Notes on a nanobody against an archaeal SWIM-type domain-containing protein

The surface covered by the binder in these notes is a mixed one, part greasy, part acidic and part bare backbone. It belongs to a SWIM-type domain-containing protein from Archaea; SWIM domains are known as zinc-binding modules. The binder is a nanobody, a single antibody domain that makes contact mainly through three loops, CDR1, CDR2 and CDR3. All structures and binding outcomes described here were computed, not measured.

Target sequence: MPSKIVPRLKRARRINDEEISIQKLGENRIEAIIGDYHLVIDLENRIILHDCADWSRCIPQKRFCKHLGKLFLTLPKEKSIEILRKIFSEKPYWEFRPYAGF
Starting nanobody sequence: QVQLQESGGGLVQAGGSLRLSCVASGRTENIDLMVWFRQAPGKERKFVAAIFNGRPFYAESVKGRFTISRDNAKNTVHLQMNSLKPEDTAVYYCHSRDGRTREKYWGKGTQVTVSS

Folding the sequences together gives this model.
């Protein structure tokens, strides 16, 4: 993945594979847990939900934290490329929000 | 270990205003996320506004009309709702999270009814 799309890629690679668990891998919704943090990609509504501390600074800039990087390194490569292409090409329509249980 | 109590709901005419409050009690020192959700009858609970690490965030449908604020001295979060519309009618829930333990807490909700 190009570092322009995932600017925290080096930090993402340092996250242990055992720390990430894919909870749902659906056509329109991906849910994962990374450590104690939750991450949701809602492709239908174009929403990314997450709750790590750095995420509060990422939201206004629509940038990815290292946990999003790790998710895309963990998903099947073709799925990651598909999702990243969609987010990048439609970025003004995507909304980043705090995860709060849904 | 944290209890949330909402207040300030009621019946109001369209175009009017309400101010909701959510008072947190118990072990509140590590709470890093306070969120307002709302649920209309027969619908899913929807995000309204949040304070996350001191930064406010809003659903698109409420931007410019609603303002979230936190009074840390009183462990209270407020939602100032202006220019209310009938589609704002819902039960409004307060939600919080302890940033250290990741435990999550919900209030019981407060009804807001906006009549035309």

Residues are numbered sequentially along each chain. On the target, the helical part of the site offers A53, W55, S56, R57 and I59. Strands contribute Y37, H50, E95, F96, R97 and P98, and loops supply D36, D51, C52, Y99, A100, G101 and F102. W55, I59 and P98 are hydrophobic, D36 and D51 carry negative charge, and A100 and G101 have little or no side chain, which leaves their backbone relatively open. Each candidate below carried one edit and was compared with the parent, the best design up to that point.

The first candidate carried K104→Y, late in the binder's CDR3. The starting nanobody had no dependable computed placement on the target, so no contacts could be read for K104. The predicted binding outlook for the edit was strongly positive, and it became the parent. Y104 lay against target A100 and G101, and its side chain hydrogen-bonded to the backbone of G101. An aromatic ring probably suits this small, uncharged patch better than a charged lysine.

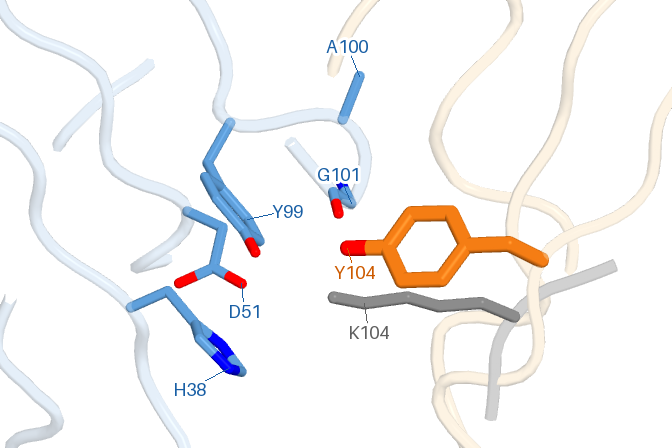
Close-up of K104→Y, with the old side chain in gray, the new one in orange and target residues H38, D51, Y99, A100 and G101 in blue. In every panel, a dashed line is a polar contact in that particular model; the discussion ignores those that don't recur across predictions.

The next candidate carried R97→K, in CDR3. In the parent, R97 formed a salt bridge with target D51. The binder bearing K97 was predicted to stick to the target far worse than the parent, which was kept. K97 still paired with D51, so the listed contacts do not explain the loss. One possible reason is that arginine's larger charged group can form more hydrogen bonds than lysine's.

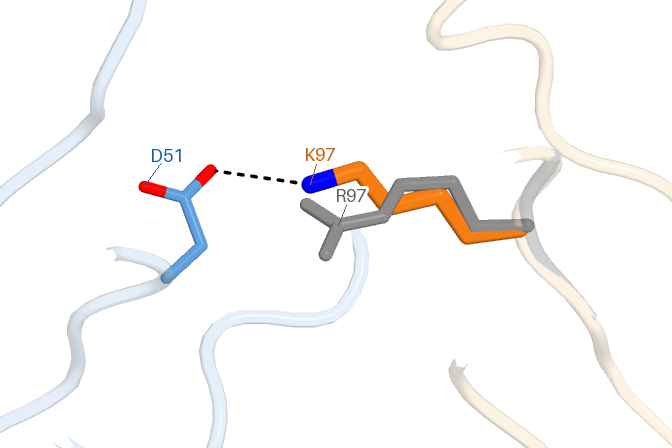
Close-up of R97→K beside target residue D51.

R55→Q came next, in CDR2, where R55 rested against target S56. With this edit, binding to the target was predicted to go down, a plain loss rather than a large one, and the parent stayed. Q55 made only marginal contact with S56. Glutamine is shorter than arginine, which may be why it covered less of the target here.

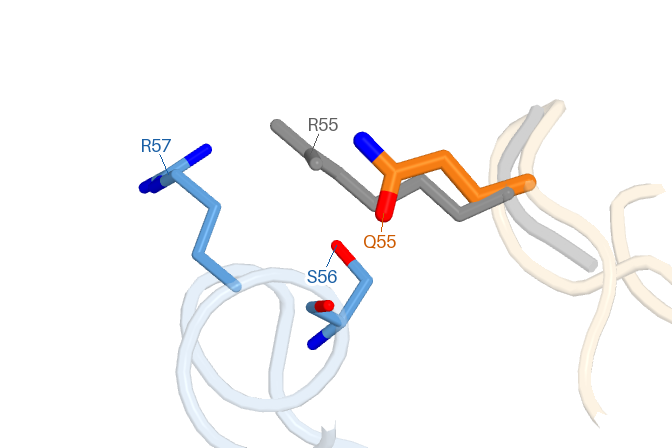
Close-up of R55→Q, with target residues S56 and R57 drawn.

The following candidate returned to the tyrosine in CDR3 with Y104→F. Y104 touched target A100 and G101 and hydrogen-bonded to the backbone of G101. Predicted affinity annotation for Y104→F: no real departure from the parent, which was retained. F104 gave up the hydrogen bond but lay against Y99 as well as A100 and G101. The ring therefore seems to matter more than the hydroxyl.

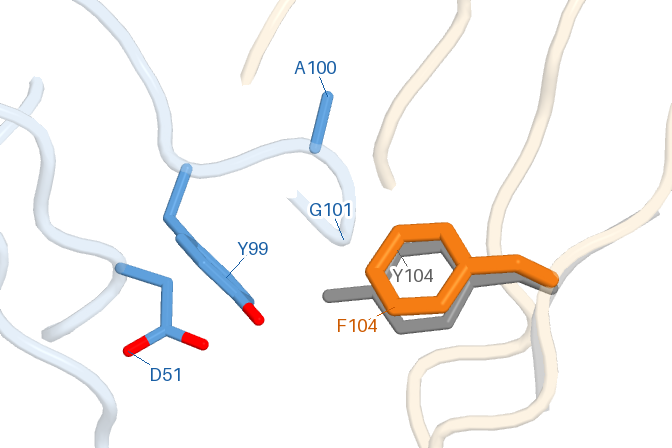
Close-up of Y104→F, with target residues D51, Y99, A100 and G101 drawn.

F52→L was tried in CDR2. F52 sat among four target residues, D51, W55, S56 and P98. The variant was annotated as strongly affinity-lowering, again a prediction, and the parent stood. No reliable placement was found with L52, so its contacts cannot be described. Leucine is hydrophobic but has no aromatic ring, and that may be what this pocket of contacts missed.

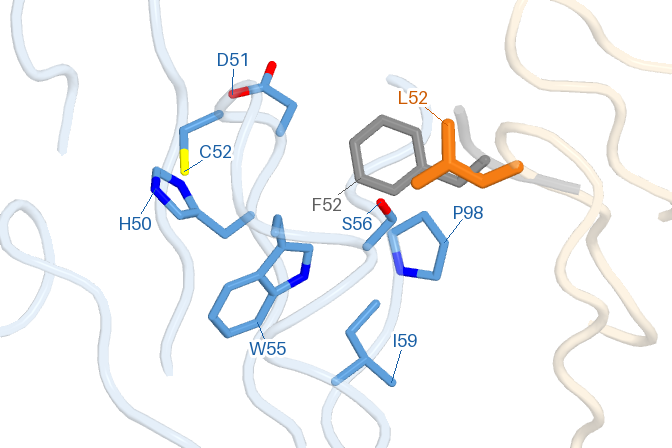
Close-up of F52→L, with target residues H50, D51, C52, W55, S56, I59 and P98 drawn.

H95→W changed the first part of CDR3. The side chain of H95 hydrogen-bonded to the backbone of target A100 and also lay against that residue. The takeaway for this edit was that predicted binding deteriorated sharply, so the parent was unchanged. The complex could not be placed with confidence, leaving no new contacts to read. Tryptophan is much bulkier than histidine and may simply have been too large here.

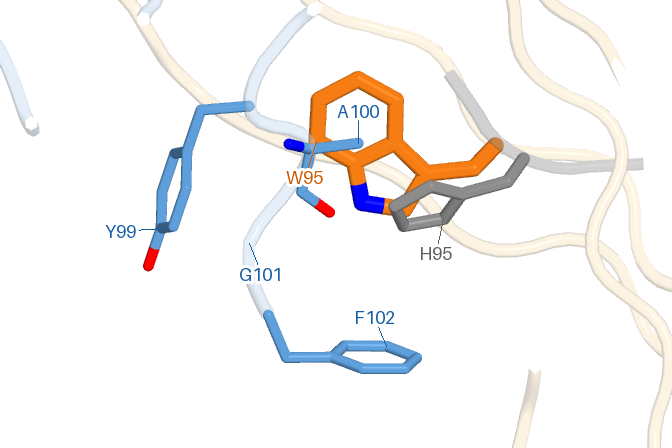
Close-up of H95→W, with target residues Y99, A100, G101 and F102 drawn.

Another edit at the CDR2 arginine was R55→K. In the parent, R55 rested on target S56. The predicted binding outlook was neutral, and the parent was kept. K55 touched S56 just as R55 had. Both side chains are long and positively charged, which probably explains why they were interchangeable.

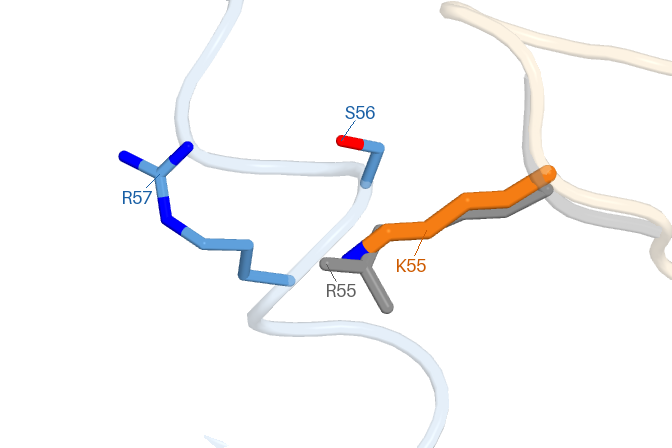
Close-up of R55→K, with target residues S56 and R57 drawn.

F52→M put a flexible, hydrophobic side chain at the CDR2 position where F52 met target D51, W55, S56 and P98. The binder bearing M52 was predicted to stick to the target far worse than the parent, which remained in place. M52 kept all four contacts, but elsewhere the binder's R102 lost its contact with target D36. The contacts at position 52 do not account for the drop; the missing aromatic ring is a plausible reason.

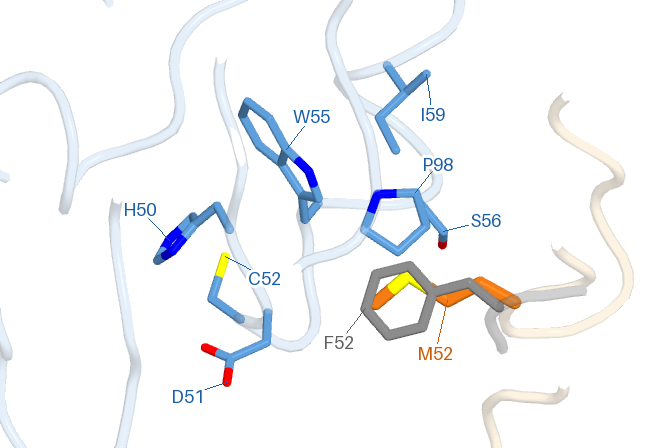
Close-up of F52→M, with target residues H50, D51, C52, W55, S56, I59 and P98 drawn.

R97→H was made at the CDR3 position that formed the salt bridge with target D51. With this edit, binding to the target was predicted to go down by a large margin, and the parent stayed. No trustworthy pose came with H97. Histidine is shorter than arginine and often uncharged near neutral pH, so it is a weaker partner for an aspartate.

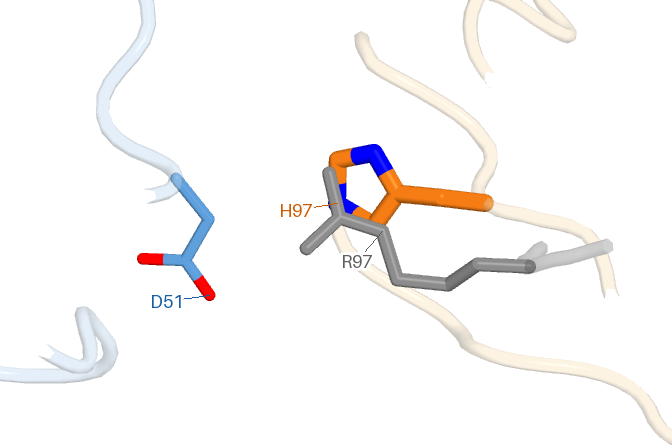
Close-up of R97→H beside target residue D51.

R97→Y placed an aromatic side chain at the same position, again replacing the partner of target D51. Predicted affinity annotation for R97→Y: a large decline from the parent, which was kept. The computed complex was too uncertain to give contacts. Tyrosine normally carries no charge, so it could not replace the salt bridge.

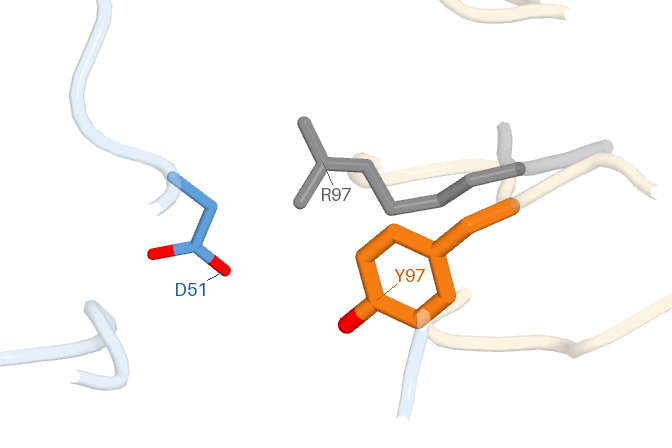
Close-up of R97→Y, with the variant laid onto the parent's pose and target residue D51 drawn.

V35→Y was tried in CDR1, where V35 made only slight contact with target A100. The variant was annotated as affinity-lowering, a plain predicted loss, and was not carried forward. Y35 actually gained contacts: its side chain hydrogen-bonded to the backbone of P98, Y99 and A100 and lay against P98 and A100. However, the binder's L33 lost its contact with A100, and R102 lost D36. The larger side chain may have displaced these neighbours at a net cost.

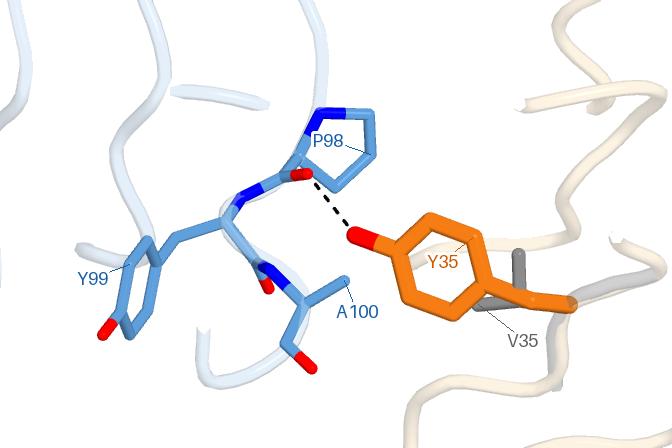
Close-up of V35→Y, with target residues P98, Y99 and A100 drawn.

R102→G removed a long side chain from CDR3. R102 formed a salt bridge with target D51, hydrogen-bonded to the backbone of D36 and touched both D36 and Y37. The takeaway for this edit was that predicted binding deteriorated badly, and the parent stood. No dependable placement remained. Glycine has no side chain with which to make any of those contacts.

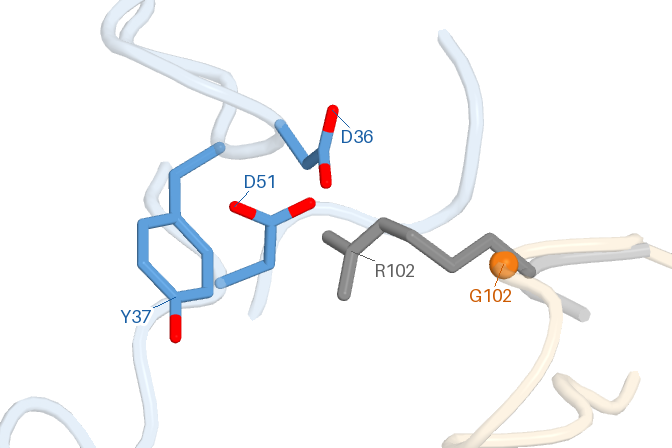
Close-up of R102→G, with target residues D36, Y37 and D51 drawn.

F52→I tested a branched hydrophobic side chain in CDR2, in place of the phenylalanine touching target D51, W55, S56 and P98. The predicted binding outlook was strongly negative, so the parent was retained. The pose was not reliable enough to list contacts for I52. Isoleucine is greasy but smaller than phenylalanine and not aromatic, which may be why it fell short.

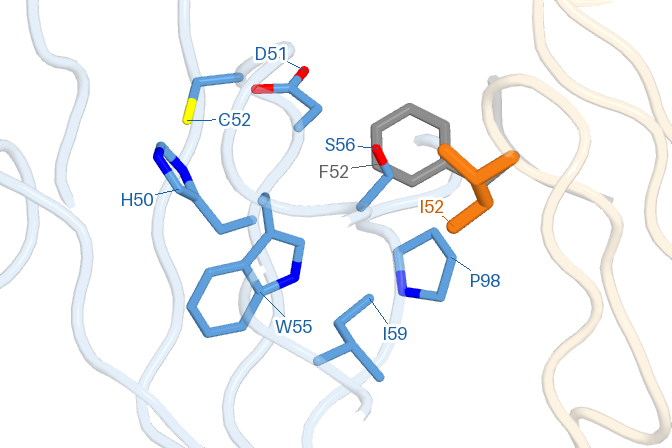
Close-up of F52→I, with the variant laid onto the parent's pose and target residues H50, D51, C52, W55, S56, I59 and P98 drawn.

R55→P replaced the CDR2 arginine resting on target S56 with a rigid residue. The binder bearing P55 was predicted to stick to the target far worse than the parent, which was kept. No confident placement resulted. Proline lacks arginine's long side chain, and its rigidity may also have disturbed the loop.

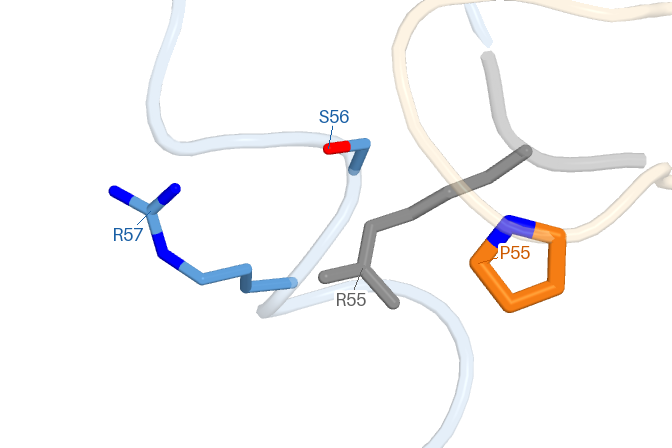
Close-up of R55→P, with target residues S56 and R57 drawn.

F52→H offered a smaller, more polar ring in CDR2, where F52 met target D51, W55, S56 and P98. With this edit, binding to the target was predicted to go down sharply, and the parent stayed. Contacts for H52 could not be assigned. Histidine is aromatic but polar, which suggests that a ring alone is not enough and that it should also be hydrophobic.

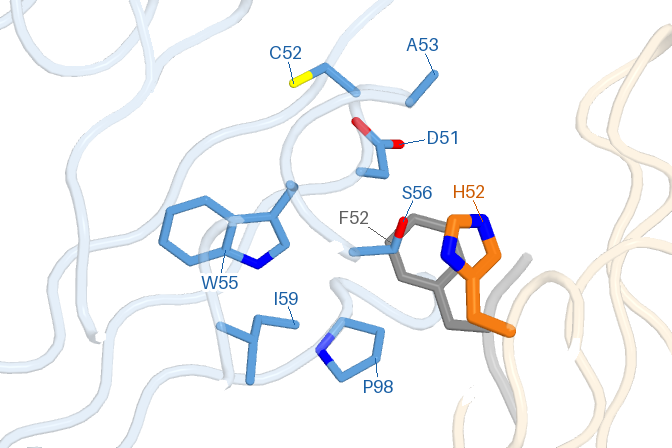
Close-up of F52→H, with the variant laid onto the parent's pose and target residues D51, C52, A53, W55, S56, I59 and P98 drawn.

F57→I was made near the end of CDR2, where F57 touched target S56, I59, P60 and P98. Predicted affinity annotation for F57→I: a plain improvement over the parent, and this candidate took its place. I57 kept I59 and P98 but no longer touched S56 or P60. Meanwhile the binder's F47 gained contact with P98, and F52 with I59. The smaller side chain may have made room for these two phenylalanines.

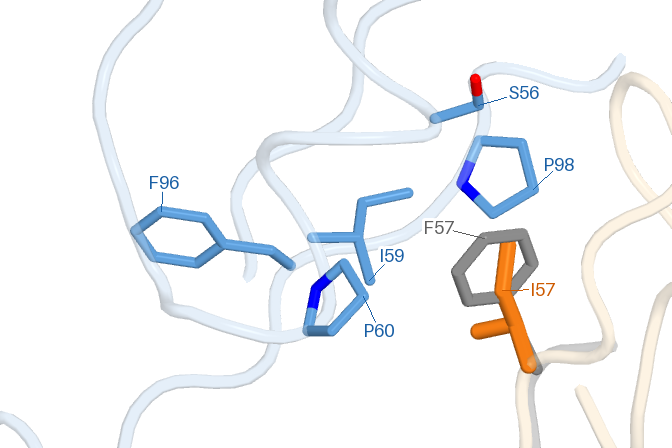
Close-up of F57→I, with target residues S56, I59, P60, F96 and P98 drawn.

Y104→M was tried on this new parent. Y104 still touched target A100 and G101 and hydrogen-bonded to the backbone of G101. The variant was annotated as affinity-lowering, a plain predicted loss, and the parent was kept. M104 touched Y99, A100 and G101, and the binder's R45 gained F102, but L33 lost A100. Methionine has no aromatic ring, which fits the loss.

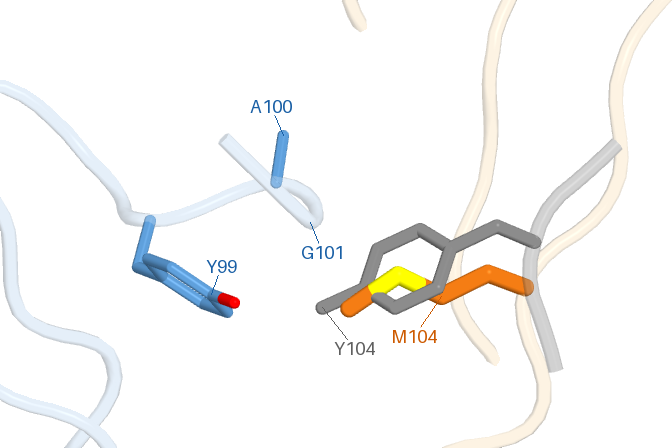
Close-up of Y104→M, with target residues Y99, A100 and G101 drawn.

N53→F was made in CDR2, where N53 only grazed target A53 and S56. The takeaway for this edit was that predicted binding improved plainly, and it was carried forward. F53 lay firmly against both A53 and S56. A large hydrophobic side chain probably covers this part of the helix better than a small polar one.

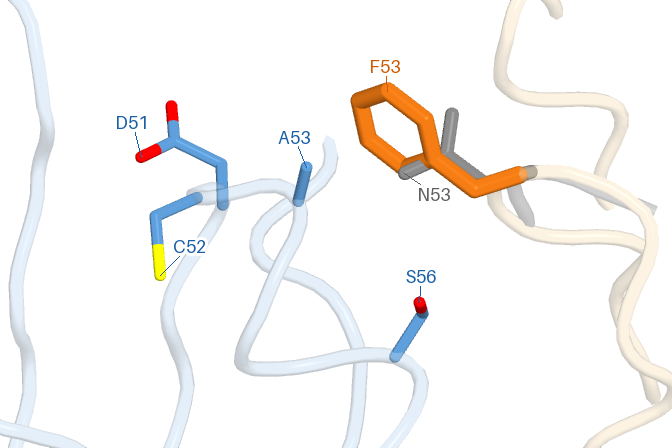
Close-up of N53→F, with target residues D51, C52, A53 and S56 drawn.

The best design overall therefore carried K104→Y, F57→I and N53→F together, and was predicted to bind far better than the starting nanobody.

Final nanobody sequence: QVQLQESGGGLVQAGGSLRLSCVASGRTENIDLMVWFRQAPGKERKFVAAIFFGRPIYAESVKGRFTISRDNAKNTVHLQMNSLKPEDTAVYYCHSRDGRTREYYWGKGTQVTVSS

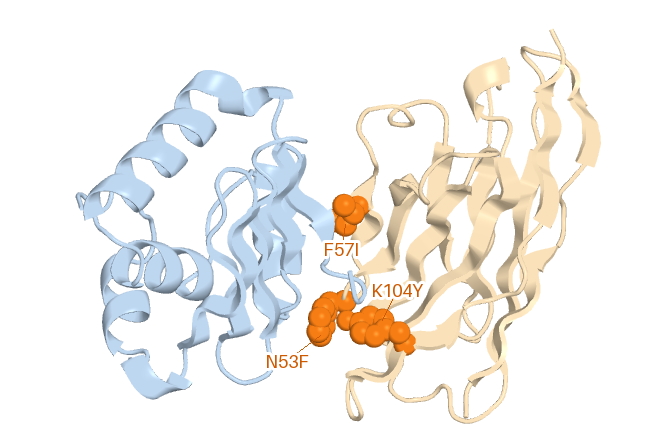
The whole final complex, with the target in pale blue, the binder in pale orange and the side chains that differ from the start as orange spheres.

What does this target want from a binder? At the acidic residues, the predictions favor arginine. R97 pairs with D51, and lysine, histidine and tyrosine were all far worse there. R102 reaches D36, Y37 and D51, though only glycine was tried in its place. At position 52, facing W55, I59 and P98, they favor phenylalanine, a ring that is both aromatic and hydrophobic; leucine, methionine, isoleucine and histidine all lost heavily. Position 104, over A100 and G101, also wants a ring, but tyrosine and phenylalanine were about equal, so the hydroxyl looks optional.

Elsewhere in CDR2, position 53 gained from a phenylalanine over A53 and S56, while position 57 did better with the smaller isoleucine. Position 55 wants a long, positively charged side chain, arginine or lysine, and proline should be avoided. H95 is best left alone as far as tested, since tryptophan was costly, and a tyrosine at position 35 was a loss despite its added contacts. The final model also shows L33, F37, F47 and W106 against the hydrophobic parts of the site, but no edits tested them. More contacts, or even the same contacts, did not guarantee a better prediction, so each edit should be judged by its effect on the whole interface.